The starting design is a nanobody that sits against ADP-ribosyl-(dinitrogen reductase) hydrolase from Betaproteobacteria, mainly through its long CDR3. The structures and binding effects described here come from computation, and none has been measured.

Target sequence, possibly a single domain of the enzyme: MAGKTPPVTESEIVQYFANRTGKDLIDTRAQHLTNPLTRWFIAETDFGRNLKVAYMPTNSGIVIKSAYDPNATELRIYKKVGLP

Starting nanobody, numbered sequentially along the chain: DVQLVESGGGLVQPGGSLRLSCAASGRTYSLGTVGWFRQAPGKAREFVVAISWSGKTNDAVSLEGRFTISRDNAKNTVYLQINSLRPEDTAVYYCASNNFNVDEDLDDEEDYMYWGQGTLVTVSS

Computed backbone of the complex, before any changes:
């Protein structure tokens, strides 16, 4: 059932940032080795959807690079190292 | 797709040394944490050593400092220097990686997303 995940909406991204409970991590993918570095965390929308958003925290605001449902390894790593 | 390729395995005598390499192909990926695991005949695969993207290392205590890991991020390559080889080091050596910069110790196979096919190291007289 590949491709059944609904697209991530702007309101879901707002909720994601508002609902943050852990720290951000650095994304080492080559296209995301940026200045400033691309960061990510996992947080839930208001309706319980887990999201990973790759973003750049620039002086003029946050630039969204991508947003999607995290895979099992991303969830495992974030639970292990990203949550208080 | 990220492809991990181990190289440098072979037949060595006890007390010898060997350098293994793990290289990534696929220009859209940089290796995050890279771990080495090994599987001796008839045994479960076990953690050997890992290095984070920032260069922090962790190794299994039983290796007594004989394994030195290093990385060259510009070449997207990780190296494992194995010194003072013993017959019990005979195994298939696998590299594994993810795409995260985390300094926490990642010694579980489930912490890794990409795996090489392995390179055989045989230590015999």
């Amino acid at each position: 059932m590949a491709g059944k995940t609904p697209p991530v909406t702007e309101s879901e991204i707002v909720q994601y940032f508002a609902n943050r409970t852990g720290k951000d991590l650095i994304d080492t993918r080559a296209q995301h080795l940026t200045n400033p570095l691309t960061r990510w965390f996992i947080a839930e929308t208001d309706f319980g959807r887990n999201l990973k958003v790759a973003y750049m925290p620039t002086n003029s605001g946050i630039v969204i690079k991508s947003a999607y449902d995290p895979n099992a390894t991303e969830l495992r790593i974030y639970k292990k190292v990203g949550l208080p | 797709d990220v492809q991990l390729v181990e190289s440098g395995g072979g037949l060595v005598q006890p007390g010898g040394s060997l350098r293994l390499s793990c290289a990534a192909s696929g220009r859209t990926y940089s290796l995050g944490t890279v771990g080495w695991f090994r599987q001796a005949p008839g045994k479960a695969r076990e953690f050997v050593v890992a290095i984070s993207w920032s260069g922090k290392t962790n190794d299994a205590v039983s290796l007594e400092g004989r394994f030195t890991i290093s990385r060259d991020n510009a070449k997207n390559t990780v190296y494992l220097q194995i010194n003072s080889l013993r017959p019990e080091d005979t195994a298939v050596y696998y590299c594994a990686s993810n795409n995260f910069n985390v300094d926490e110790d990642l010694d579980d196979e489930e912490d890794y997303m990409y795996w090489g096919q392995g390179t055989l190291v045989t230590v015999s007289s």

In CDR3, N99 and N101 hydrogen bond with the backbone of a target loop at T28 and I26. The binder's F100, V102 and L106 cover a largely hydrophobic patch that includes target L25, W40, I77 and V81. Acidic CDR3 residues form salt bridges with target K23 and with R76 and K80 on a helix, while CDR1 and CDR2 meet the loop around target T28, A30 and L33. Each candidate is built on and compared with the template, the best design up to that point.

The first candidate makes the replacement W53R in CDR2, where the tryptophan rests against target T28 and L33. It is predicted to impair binding. The complex cannot be placed reliably, perhaps because a flexible, charged arginine is a poor substitute for a broad ring on this uncharged surface.

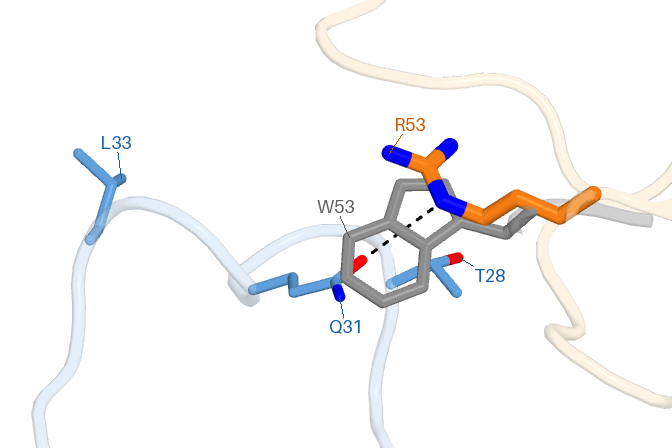
W53R beside target T28, Q31 and L33, with the old side chain in gray, the new one in orange and target residues in blue. In every panel, a dashed line is a polar contact in that particular model; the text goes by what most predictions agree on, which may be fewer bonds.

Next comes E104Y in CDR3, replacing a glutamate that pairs with target K23 and lies against V81. This is predicted to be harmful, and no dependable pose emerges. Tyrosine cannot form the salt bridge, which may account for the loss.

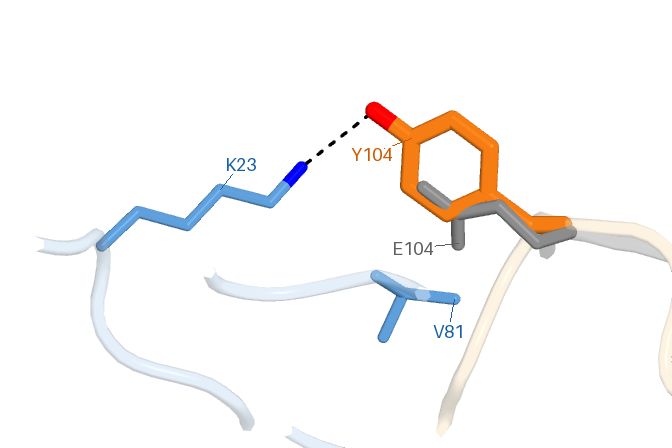
E104Y with target K23 and V81.

One candidate combines S30D, W53R, N101F and V102I. In the template, S30 touches target L33, W53 touches T28 and L33, N101 bonds to the backbone of I26, and V102 sits on L25 and V81. The set is predicted to impair binding and leaves the pose uncertain. W53R was unfavorable alone, so the other replacements cannot be judged from this result.

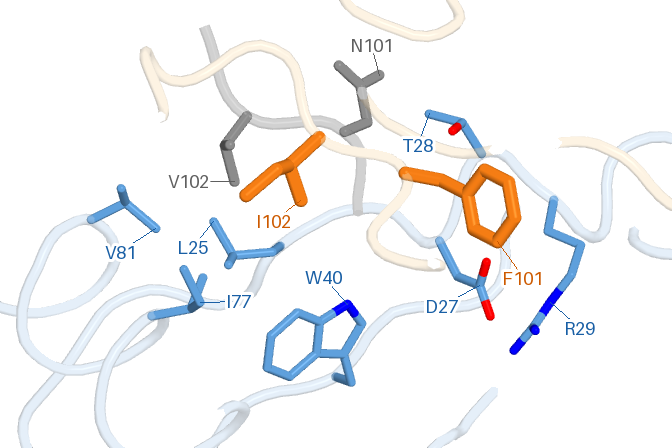
N101F and V102I among target L25, D27, T28, R29, W40, I77 and V81.

N99D, N101D, D108E and M113Q arrive together in CDR3. The asparagines hold the target loop at T28 and I26, with N99 also against R29, while D108 pairs with target R76 and M113 touches T73. The combination is predicted to improve binding and becomes the template.

Both new aspartates keep the backbone bonds, and D99 puts a negative charge near target R29. E108 pairs with target K80, and Q113 lies on I77. The binder's E110 and D111 give up their salt bridges to R76, while F100 gains contact with target L25, L106 with V81 and E110 with K80. Better charge matching and fuller coverage of the hydrophobic patch are plausible reasons, but no single replacement can take the credit.

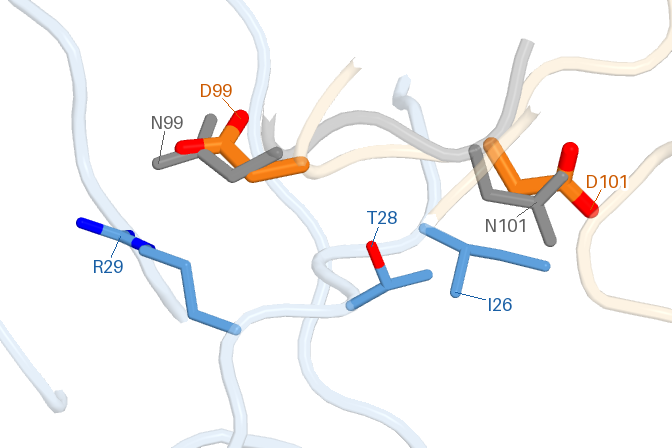
N99D and N101D alongside target I26, T28 and R29.

In CDR1, S30R lengthens a serine that only grazes target T28, A30 and L33. The replacement is predicted to be harmful. Arginine does settle against target A30 and L33, so the contacts leave the loss unexplained, though neither residue offers its charge a partner.

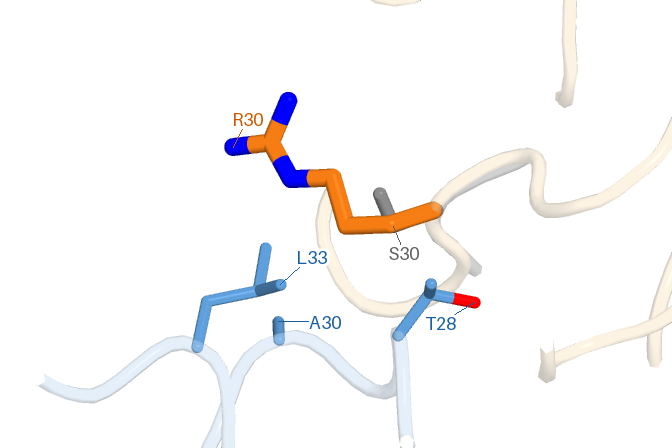
S30R near target T28, A30 and L33.

Another candidate carries K56S, E104L, L106G and E108D. K56 in CDR2 has no lasting contact, E104 and E108 pair with target K23 and K80, and L106 covers V81. Together they are predicted to impair binding severely, and the nanobody has no reliable placement. Losing both the K23 salt bridge and the leucine side chain is a likely cause, although the effects cannot be separated.

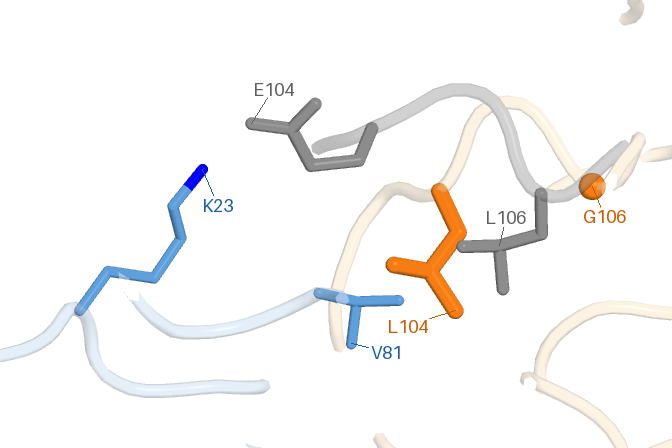
E104L and L106G with target K23 and V81, the variant laid onto the earlier design's pose.

D111F puts an aromatic ring in place of a CDR3 aspartate that lies against target K80 and pairs with its charge. This is predicted to be very harmful. The pose becomes uncertain, which suggests that a greasy side chain cannot stand in for this salt bridge, even with hydrophobic target residues nearby.

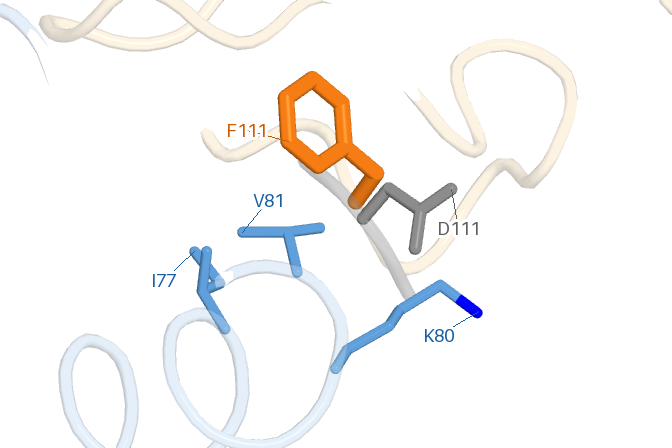
D111F beside target I77, K80 and V81.

T33S removes a methyl group from a CDR1 residue that makes no persistent contact with the target. It is predicted to be helpful, and the template takes it on. Serine stays out of the interface too, so the contacts do not explain the gain. An effect on how the binder's own loops sit is possible.

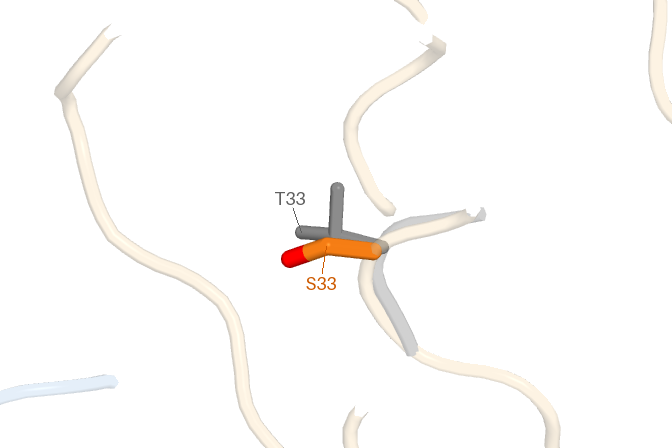
T33S, with no target residue close enough to be drawn.

D103E and D105P change a CDR3 aspartate that brushes target K23 and another with no regular contact. The pair is predicted to improve binding and is carried forward. E103 lies along target I26 and forms a salt bridge with R39, and the binder's F100 gains contact with V81. The extra methylene probably gives the acid the reach it needs. P105 remains clear of the target but may stiffen the loop, so either replacement could contribute.

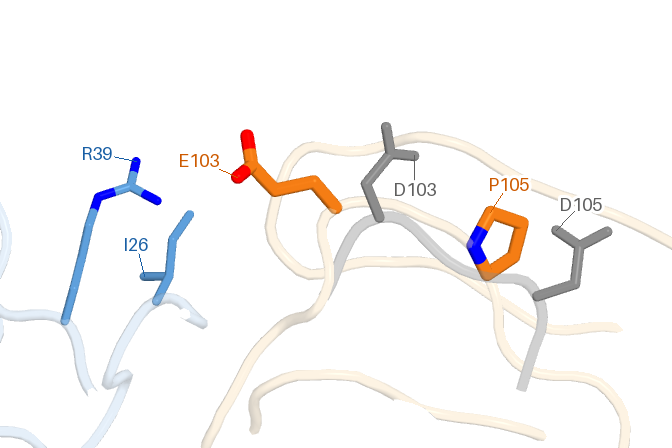
D103E and D105P with target I26 and R39.

V102W and L106F enlarge hydrophobic CDR3 residues that both rest on target V81, with V102 also touching L25. This candidate is predicted to impair binding greatly. No trustworthy pose is found, possibly because one or both rings are too bulky for the space that valine and leucine fill.

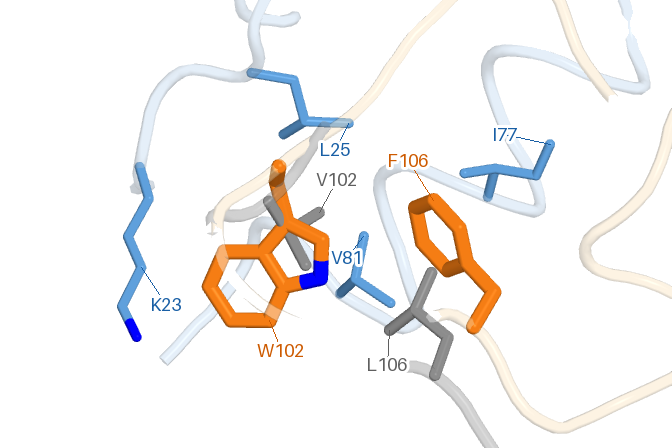
V102W and L106F near target K23, L25, I77 and V81.

E108D and Q113M restore starting residues, at a point where E108 pairs with target K80 and Q113 lies on T73 and I77. The pair is predicted to be harmless but brings no gain, so the template stays. D108 keeps the K80 salt bridge, and M113 touches the same residues as glutamine. Both positions seem to allow some latitude. This also hints that N99D or N101D drove the earlier gain, though the surrounding sequence has since changed.

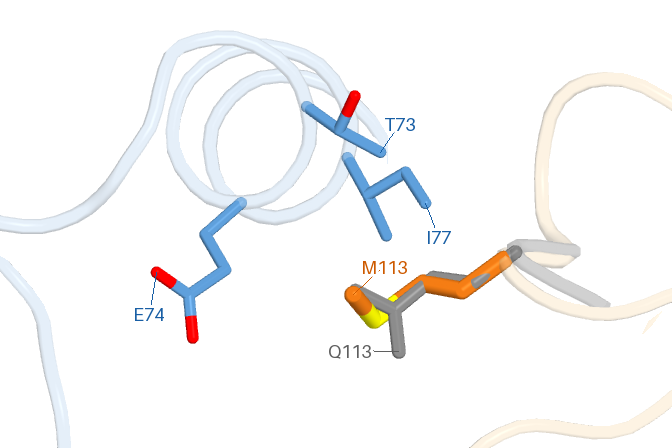
Q113M against target T73, E74 and I77.

G32Y, D99Q, F100L and E108Q are tried as a group. G32 in CDR1 skims target T28, D99 bonds to T28 and touches R29, and E108 pairs with K80. F100 nestles among target L25, W40, I77 and V81 and also hydrogen bonds with T28. The group is predicted to be very harmful, with no settled pose. It removes negative charges, shrinks the central ring to a leucine and adds bulk at a glycine, any of which could be responsible.

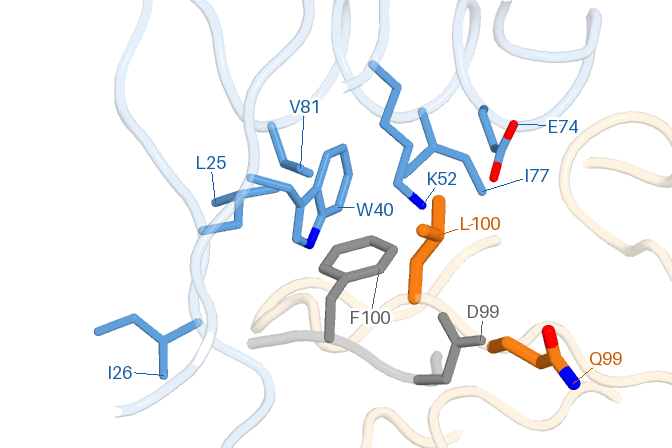
F100L and D99Q with target L25, I26, W40, K52, E74, I77 and V81.

Y112I replaces a CDR3 tyrosine that has only glancing contact with target I77. Binding is predicted to be strongly impaired. Isoleucine keeps the same faint touch, while the binder's W53 loses contact with target I26, and E110 and D111 gain contacts with K80. These shifts hardly explain so large a loss. The tyrosine may support the shape of CDR3 from within the nanobody.

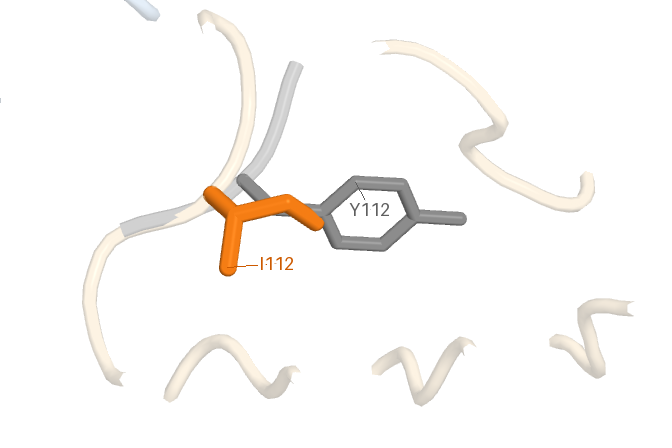
Y112I, with no target residue near enough to be shown.

G32A adds a methyl group to the CDR1 glycine at the edge of target T28. It is predicted to be highly harmful. Alanine presses on that threonine, and backbone bonds form from binder T28 to target A30 and from binder S30 to target T28, but F100 loses contact with V81. The methyl may nudge CDR3 out of its best seat, or the loop may need a backbone shape that glycine adopts most easily.

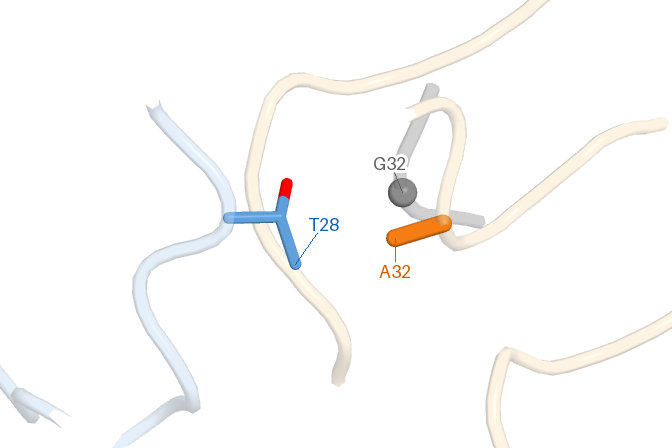
G32A next to target T28.

L31I in CDR1 and N98Y in CDR3 alter residues that lightly touch target T28, with N98 also near I77. They are predicted to impair binding sharply. I31 makes no steady contact, Y98 lands on target I77, and the pose shifts. The binder's F100 leaves target L25 and I77 and loses its bond to T28, meeting D27, R29 and K52 instead. The tyrosine probably displaces F100 toward this more polar surface, although L31I may share the blame.

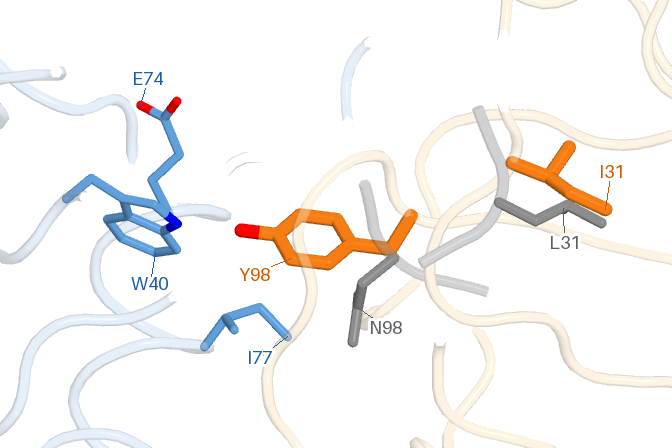
N98Y and L31I with target W40, E74 and I77.

E103I swaps the CDR3 glutamate that lies along target I26 and pairs with R39 for a branched hydrophobic residue. This is predicted to be very harmful. Isoleucine holds neither contact, which supports the idea that this position needs both length and negative charge.

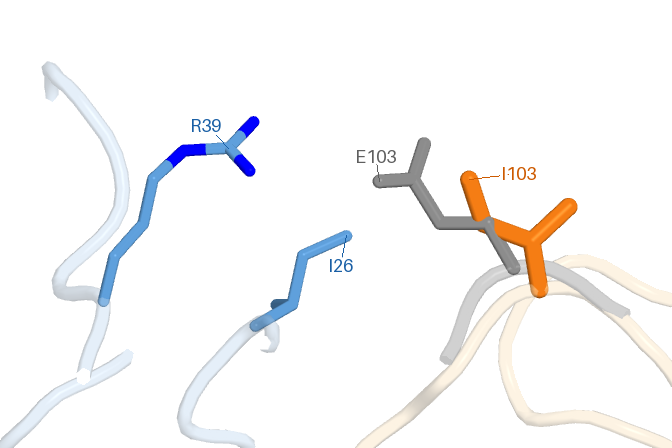
E103I with target I26 and R39.

E108W places a tryptophan where the CDR3 glutamate pairs with target K80. It is predicted to impair binding. The ring only brushes K80, and the binder's F100 slips off target V81. Since aspartate was tolerated here alongside Q113M, the charge appears to matter more than the exact length.

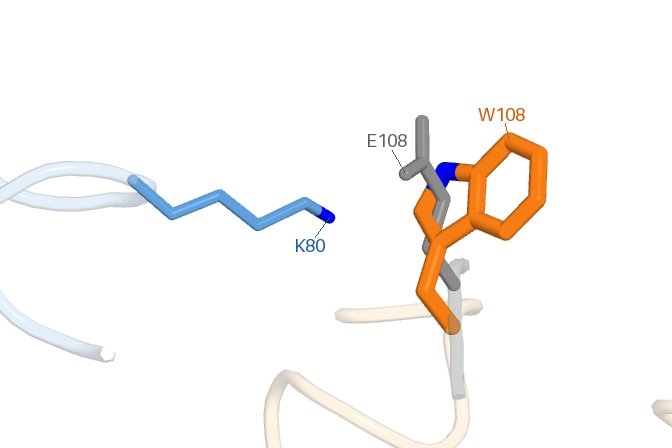
E108W beside target K80.

The best design overall is the template that took on D103E and D105P, and it also carries T33S, N99D, N101D, D108E and M113Q. It is predicted to bind far better than the starting nanobody, and its modelled interface is confidently placed.

Final sequence: DVQLVESGGGLVQPGGSLRLSCAASGRTYSLGSVGWFRQAPGKAREFVVAISWSGKTNDAVSLEGRFTISRDNAKNTVYLQINSLRPEDTAVYYCASNDFDVEEPLDEEEDYQYWGQGTLVTVSS

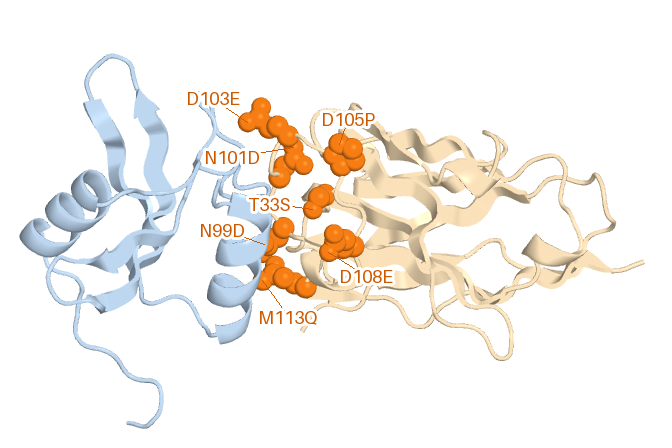
The whole final complex, with the target in pale blue, the binder in pale orange and the side chains that differ from the start as orange spheres.

For this target, the predictions favor a CDR3 that follows the backbone of target I26 and T28, with aspartates at binder positions 99 and 101, and fits closely over the hydrophobic patch. F100 sits on target L25, W40, I77 and V81, flanked by the moderately sized V102 and L106, although these positions were changed only in combinations. In CDR2, the broad ring of W53 covers target I26, T28, L33 and L37.

Around that core, the predictions favor acids facing the target's basic residues: a glutamate at binder position 103 for R39, another at 104 near K23, and D111 plus either acid at 108 for K80. Position 113 appears to accept glutamine or methionine against target T73 and I77. Residues with little or no direct contact matter as well, with G32, S33 and Y112 each preferred over the alternative tried. The changes to avoid are hydrophobic or aromatic replacements for the paired acids, arginine at binder positions 30 or 53, any enlargement of G32, and probably extra bulk at 98, 102 or 106.